The binder covers a patch of bacterial lactoylglutathione lyase where a helix lies beside a strand, with the end of another helix and its adjoining loop close by. The surface mixes nonpolar side chains with charged and polar groups.

Target sequence: MRILHTMLRVGNLDKSIVFYTQVLGMRLLRQKEYPQGRFTNAFLGYGPETKESALELTYNWGKNDYEIGTGFGHIAINVKDVYQATAAAKAMGVKITREAGPMNAGDTIVAFLKDPDGYEIELLSK

The starting design is a minibinder of 87 residues: QSLYFEPDKELLAKFRNDESFIKVTYLLIKNSTDLKNYHDELEEAKKKGDKKSKKKIKKLKKYIKKKKKILQKLYAKLAEFKKKAAQ

In silico complex, binder last:
Amino acid sequence: MRILHTMLRVGNLDKSIVFYTQVLGMRLLRQKEYPQGRFTNAFLGYGPETKESALELTYNWGKNDYEIGTGFGHIAINVKDVYQATAAAKAMGVKITREAGPMNAGDTIVAFLKDPDGYEIELLSK
Amino acid sequence: QSLYFEPDKELLAKFRNDESFIKVTYLLIKNSTDLKNYHDELEEAKKKGDKKSKKKIKKLKKYIKKKKKILQKLYAKLAEFKKKAAQ
């Protein structure tokens, strides 16, 4: 058993695809419109879906805003250099919710940023 | 690999909220991905070499030519943003 994907509902699919590909280095794997259900989805990732989990972005036609609530935490992404990745995202105007630094004394370096819909992303190096 | 659209950090910094820039960038990502997939399919079809593959090769070459024309127009639009960023 493995996680195939995690799905996020997004208000602007084009903007989210640009964010995850250009800021976070993902590839657009596939995209399809479902006119009967009035939605479009896109799948993004770092490798083939047969081996790597994907991020699913779902755009419900005409719906631009969502209440995230209090129950969503974050998605964590492995990066080579958290300081460099955070600085690059910040230079692109991405909202940084926690600057790159140790979580505890001597611990893993982490940073947190928000995607276009306000979903939190954790950056860490493993 | 050279077929994928690569990020331009300076343009993103300046135009990340520009609706036209986002649309052009998305279309570059989508069409360059399609082109890469057609090239991969073409290489697989060339390896097989059977009757069915000969028809598929002809069709894929047509699709690749069409995608290259679309990408040429999109890169021309991106160049207008590069000019604005240099001012």

All structures here are computed, so every effect on binding is a prediction rather than a measurement.

The binder's opening loop runs past target Gln22 and Arg27, and its first helix rests against target Met92. Its second helix crosses the target helix bearing Asp14, Ile17, Val18 and Thr21, and reaches the target strand at Leu28 and Gln31. Each candidate below is made from, and compared with, the best design so far, called the reference. Replacements are always in the binder.

The first candidate changes Leu12 to Tyr in the first helix, where the leucine lies against target Gln22 and Met92. It is predicted to bind better and becomes the reference. The tyrosine keeps both neighbors and adds target Val18, Phe19 and Val23, which suggests that the ring fills a largely nonpolar space that leucine only partly occupies. Nearby contacts also shift: the backbone of binder Asp8 gains a hydrogen bond to target Gln22, while binder Asn17 loses one to target Lys15.

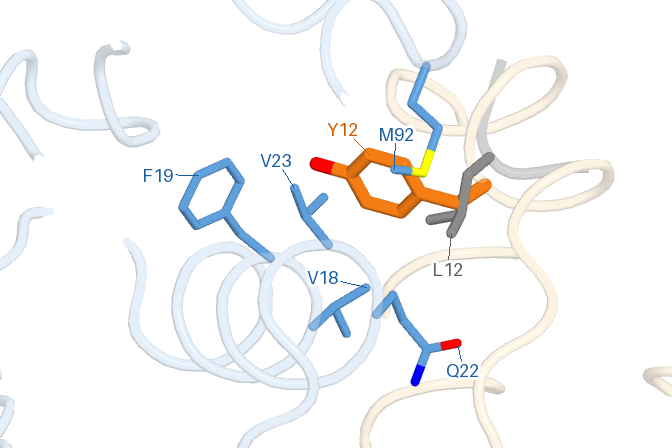
Leu12 to Tyr, with the old side chain in gray, the new one in orange, and target Val18, Phe19, Gln22, Val23 and Met92 in blue. Each close-up shows one of several predicted models, with close polar atoms joined by dashes; the description keeps to bonds found in a majority of the models.

In the second helix, the replacement Ile29 to His alters a side chain seated among target Ile17, Val18, Thr21 and Leu28. The calculation strongly disfavors it, and isoleucine stays. No reliable bound arrangement emerges, so there are no new contacts to read. A polar, flat imidazole is probably a poor match for this mostly aliphatic site, where it may shed water without finding hydrogen-bond partners.

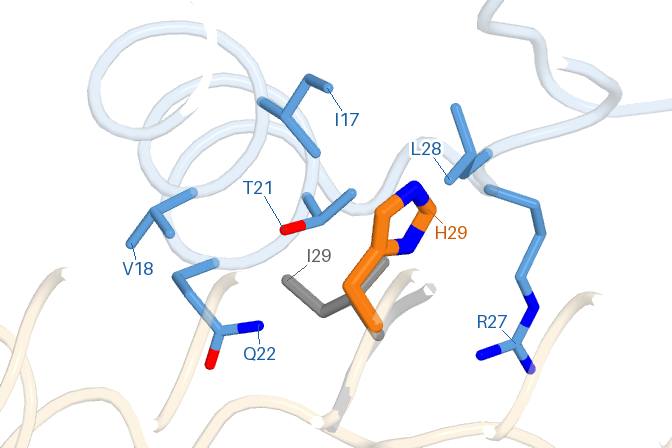
Ile29 to His, superimposed on the reference pose, near target Ile17, Val18, Thr21 and Leu28.

Another candidate combines Tyr4 to Asn, Phe5 to Tyr and Thr33 to Arg. In the opening loop, Tyr4 rests on target Arg27, and Phe5 grazes target Gln22 and Arg27. Thr33, in the second helix, touches target Leu28 and hydrogen-bonds to its backbone. Predicted binding is far worse, and the reference stands. The binder cannot be placed with confidence, which leaves the cause open. Losing the ring at position 4 or crowding the strand with a long arginine could each contribute.

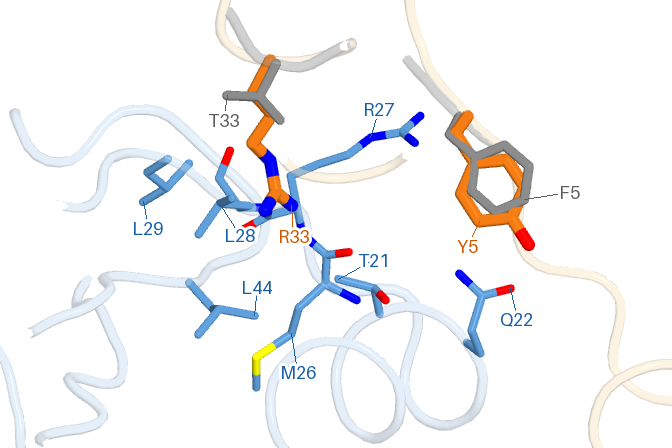
Thr33 to Arg and Phe5 to Tyr, superimposed on the reference pose, with target residues including Gln22, Arg27, Leu28 and Leu29.

Thr25 to Val exchanges a hydroxyl for a methyl group where the second helix meets target Val18 and Gln22. The calculation shows no clear preference, so threonine remains. Valine touches the same two residues, suggesting that the small branched shape the two share matters more here than the hydroxyl.

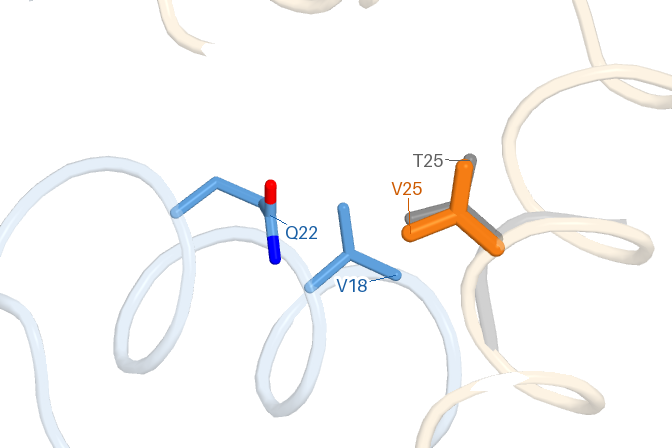
Thr25 to Val beside target Val18 and Gln22.

Tyr4 to Phe removes the hydroxyl from the loop ring that lies on target Arg27. Predicted binding is about the same, and the replacement is not kept. Phenylalanine still rests on the arginine, so the ring alone seems sufficient for that contact.

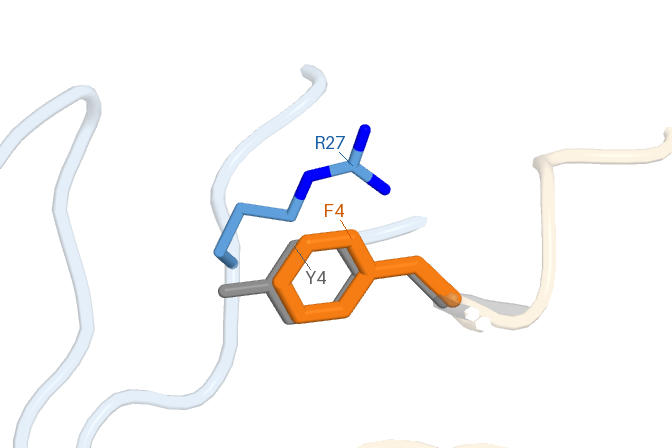
Tyr4 to Phe beside target Arg27.

In the same loop, Glu6 to Asp shortens the side chain that forms a salt bridge with target Arg27. This is computed to be neutral, leaving the reference unchanged. Aspartate loses the bridge and only brushes target Gln22, while binder Thr33 and Asn37 pick up contacts with target Leu29. Those gains may compensate, or the bridge may be worth little, as is common when water competes for the charges.

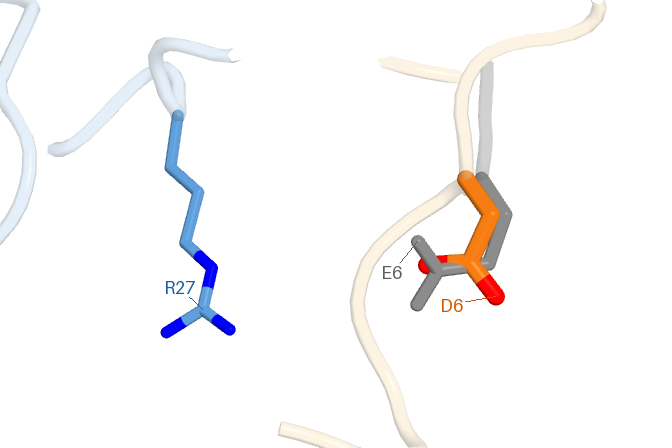
Glu6 to Asp, shown with target Arg27.

Ile22 to Val trims a second-helix residue that touches target Asp14, Lys15 and Val18. The candidate is neither favored nor disfavored by the calculation, and isoleucine is retained. Valine holds on to target Asp14 and Lys15 but no longer reaches Val18, so that particular contact appears dispensable.

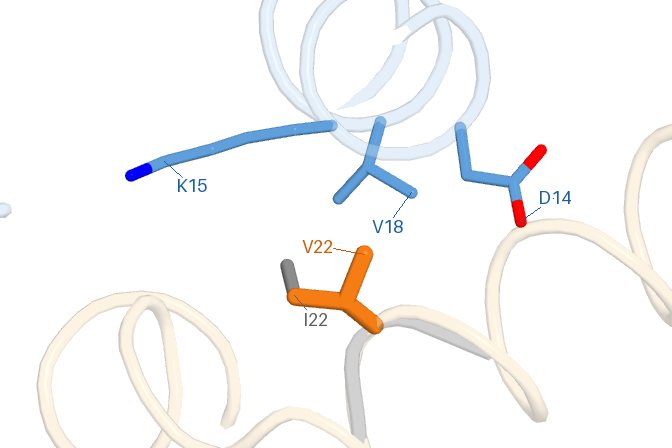
Ile22 to Val beside target Asp14, Lys15 and Val18.

Back in the first helix, Tyr12 to Val replaces the ring that contacts target Val18, Phe19, Gln22, Val23 and Met92. This candidate is predicted to bind worse, so tyrosine stays. Valine reaches only target Gln22 and Met92, and the backbone hydrogen bond from binder Asp8 disappears. Leucine and valine both miss the same target residues, supporting the idea that this position rewards a large side chain.

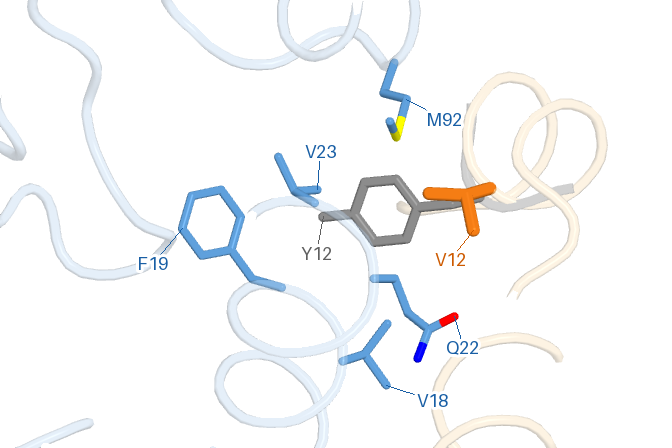
Tyr12 to Val among target Val18, Phe19, Gln22, Val23 and Met92.

Asp8 to Ser, Ala13 to Phe and Ile22 to Thr arrive together. Asp8 bonds through its loop backbone to target Gln22, Ala13 in the first helix touches target Met92, and Ile22 meets target Asp14, Lys15 and Val18. The set is computed to be unfavorable and is dropped. Serine preserves the backbone bond, phenylalanine adds target Gly93, and threonine loses target Val18. Binder Thr33 also loses its hydrogen bond to target Leu28. Since valine at position 22 gives up the same Val18 contact without penalty, the polarity of threonine or the bulk of phenylalanine are likelier causes, though neither is isolated.

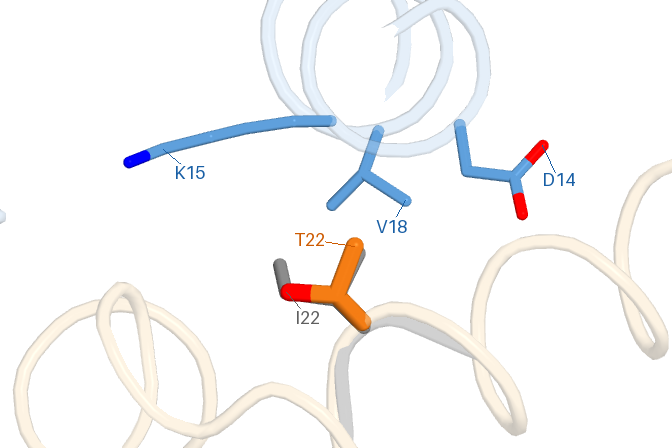
Ile22 to Thr beside target Asp14, Lys15 and Val18.

On its own, Asp8 to Glu lengthens the loop residue whose backbone bonds to target Gln22. The prediction hardly moves, and the reference is unchanged. The bond persists, as one would expect of an interaction made by the main chain.

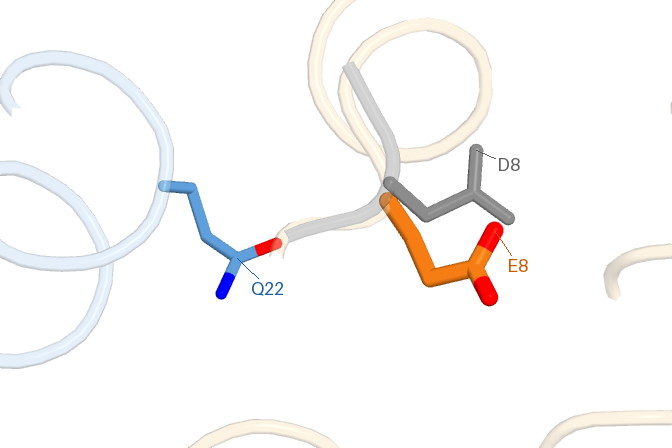
Asp8 to Glu beside target Gln22.

Ile22 to Leu moves the branch point of the side chain lying against target Asp14, Lys15 and Val18. The calculation disfavors the change, and it is set aside. Leucine keeps target Lys15 and Val18 but leaves Asp14. Elsewhere, binder Asn17 regains its hydrogen bond to target Lys15, while binder Thr33 loses its bond to target Leu28. With valine tolerated, the position seems to prefer a nonpolar side chain that branches next to the backbone, at the beta carbon.

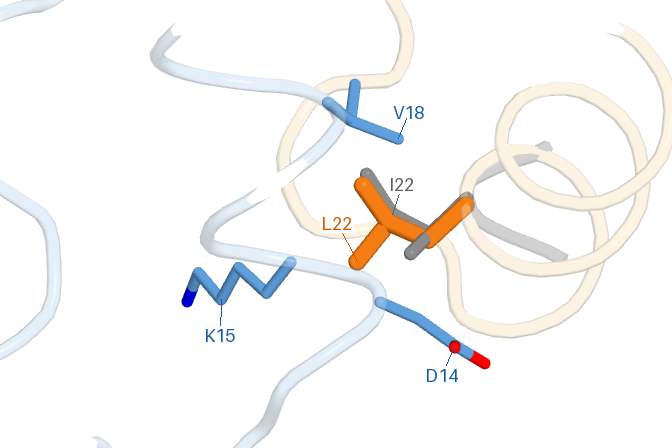
Ile22 to Leu, shown with target Asp14, Lys15 and Val18.

The next candidate carries Pro7 to Ser, Asn17 to Tyr and Thr33 to Leu. Of the two loop residues, Pro7 rests on target Gln22 and Asn17 skims target Lys15, while Thr33 hydrogen-bonds to the backbone of target Leu28. Binding is predicted to be worse, and none is carried forward. Serine adds hydrogen bonds to target Gln22, tyrosine remains marginal, and leucine spreads over target Leu28, Leu29 and Arg30. However, the bond at position 33 is gone, as are the salt bridge from binder Glu6 and the contact of binder Lys30 with target Leu28. These losses, or a looser loop without proline, may outweigh the new contacts.

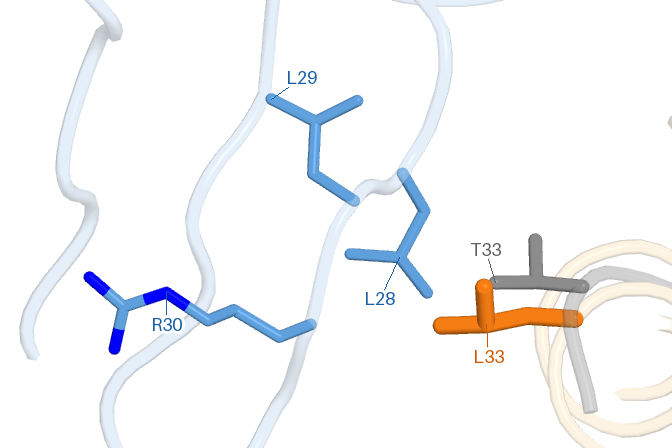
Thr33 to Leu beside target Leu28, Leu29 and Arg30.

Asp8 to Asn, Phe21 to Trp and Thr25 to Val form another combination. Asp8 makes its backbone bond to target Gln22. In the second helix, Phe21 has no consistent contact with the target, and Thr25 touches target Val18 and Gln22. The calculation favors this candidate, which becomes the reference with all three replacements. Asparagine and valine keep the existing contacts, and tryptophan now reaches target Val18 as binder Ile22 lets go of it. Farther along the helix, binder Thr33 meets target Leu29, and binder Asn37 hydrogen-bonds to that leucine's backbone. The larger ring covering a nonpolar side chain is a plausible explanation, given that Val25 alone is neutral, but the gain can only be assigned to the combination.

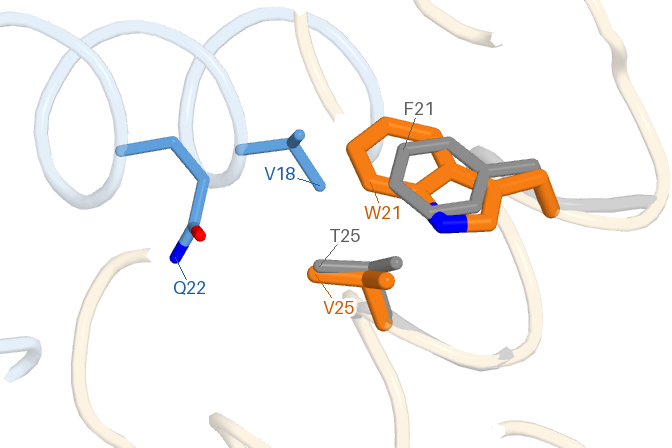
Thr25 to Val and Phe21 to Trp beside target Val18 and Gln22.

On this reference, Glu19 to Asp, Tyr26 to Ala and Lys46 to Ile all fall in the second helix. Only Tyr26 engages the target consistently, lying against its Asp14, Ile17 and Gln31 and hydrogen-bonding to the glutamine. The candidate is predicted to bind about equally well and is not adopted. Alanine touches only target Asp14, and the other two positions still make no lasting contact. The contacts do not explain why removing the ring costs so little, and the accompanying replacements could be masking a loss.

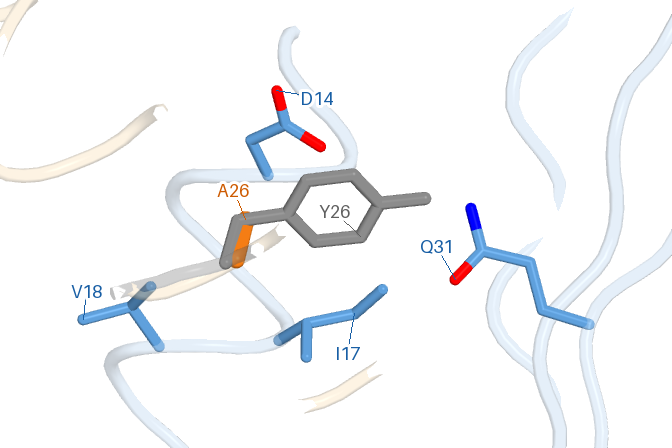
Tyr26 to Ala, shown with target Asp14, Ile17, Val18 and Gln31.

Phe5 to Ile is then joined with Ile29 to Leu and Lys30 to Glu. Phe5 lightly touches target Gln22 and Arg27, Ile29 sits among target Ile17, Val18, Thr21 and Leu28, and its helical neighbor Lys30 lies along target Leu28 and Gln31. The result is computed to be highly unfavorable, and the reference holds. Leucine retains only target Thr21, glutamate scarcely reaches the strand, and position 5 has no stable contact. Binder Glu6 loses its salt bridge, and binder Thr33 its packing on the strand. A poor fit at position 29 would agree with the histidine result, although the charge reversal next door may also matter.

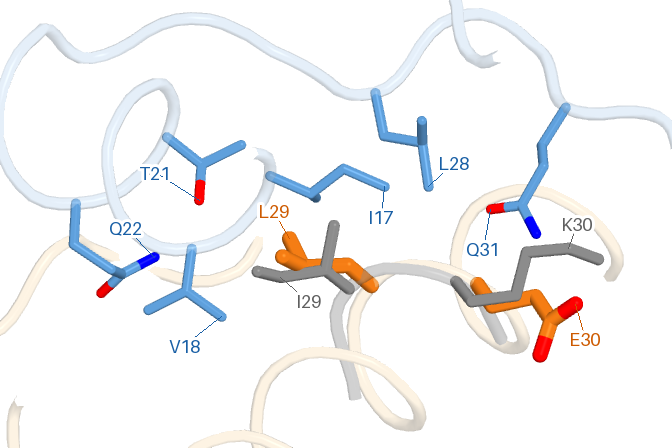
Ile29 to Leu and Lys30 to Glu, shown with target Ile17, Val18, Thr21, Gln22, Leu28 and Gln31.

Glu6 to Gln, Ile22 to Trp and Thr33 to Lys act on separate parts of the interface. Glu6 pairs with target Arg27, Ile22 touches target Asp14 and Lys15, and Thr33 lies on target Leu28 and Leu29, bonding to the backbone of the former. This set is disfavored by the calculation and discarded. Glutamine gives up the salt bridge, tryptophan adds target Asn12 and Val18, and lysine bonds to the backbone of target Leu29 instead of Leu28, while binder Asn37 loses its own bond there. Rearranged bonding along the strand or excess bulk at position 22 could be responsible.

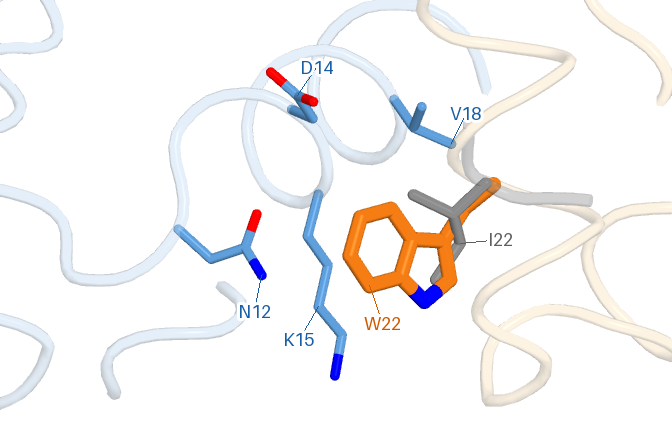
Ile22 to Trp beside target Asn12, Asp14, Lys15 and Val18.

Ile29 to Gln puts an amide where isoleucine contacts target Ile17, Val18, Thr21 and Leu28. It is predicted to bind worse, and isoleucine stays. Glutamine keeps only target Thr21, and a regained hydrogen bond between binder Asn17 and target Lys15 evidently does not make up the difference. Taken with histidine, and more tentatively leucine, this suggests that the site needs both the nonpolar character and the shape of isoleucine.

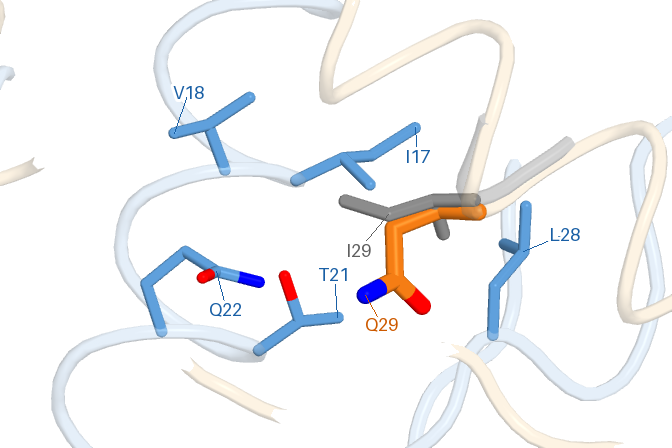
Ile29 to Gln, shown with target Ile17, Val18, Thr21, Gln22 and Leu28.

The best design overall carries Asp8 to Asn, Leu12 to Tyr, Phe21 to Trp and Thr25 to Val. It is predicted to bind better than the start, and its interface is modeled with confidence.

Final sequence: QSLYFEPNKELYAKFRNDESWIKVVYLLIKNSTDLKNYHDELEEAKKKGDKKSKKKIKKLKKYIKKKKKILQKLYAKLAEFKKKAAQ

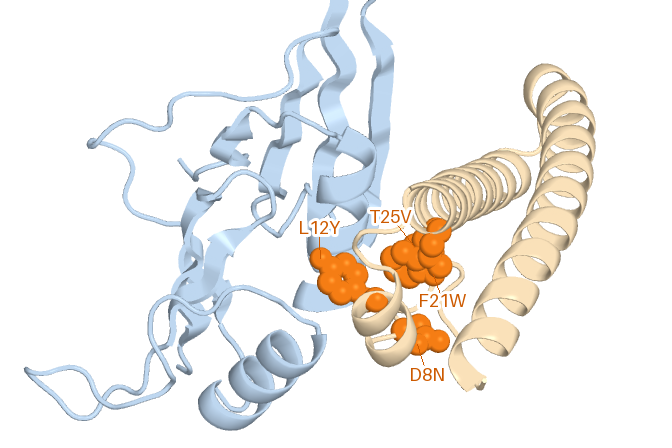
The whole final complex, with the target in pale blue, the binder in pale orange and the side chains that differ from the start as orange spheres.

For this target, the predictions favor close nonpolar packing around the helix that carries its Val18. The clearest evidence concerns binder positions 12 and 29: a large aromatic side chain such as tyrosine at 12, reaching target Phe19 and Val23, and isoleucine at 29, spanning the target helix and Leu28. Position 22 does best with isoleucine or valine, and position 25 accepts threonine or valine. Tryptophan at 21 is favored in the company of Asn8 and Val25. Keeping binder Lys30 and Thr33 against the target strand looks prudent, though that evidence comes from combined replacements.

The predictions leave more freedom at binder position 8, which bonds through its backbone, and are indifferent to the hydroxyl of Tyr4 or the shortening of Glu6. Even Tyr26 may matter less than its contacts suggest. They argue against a small side chain at 12, a polar one at 29 and leucine at 22, and against assuming that a bulkier residue helps simply because it touches more of the target.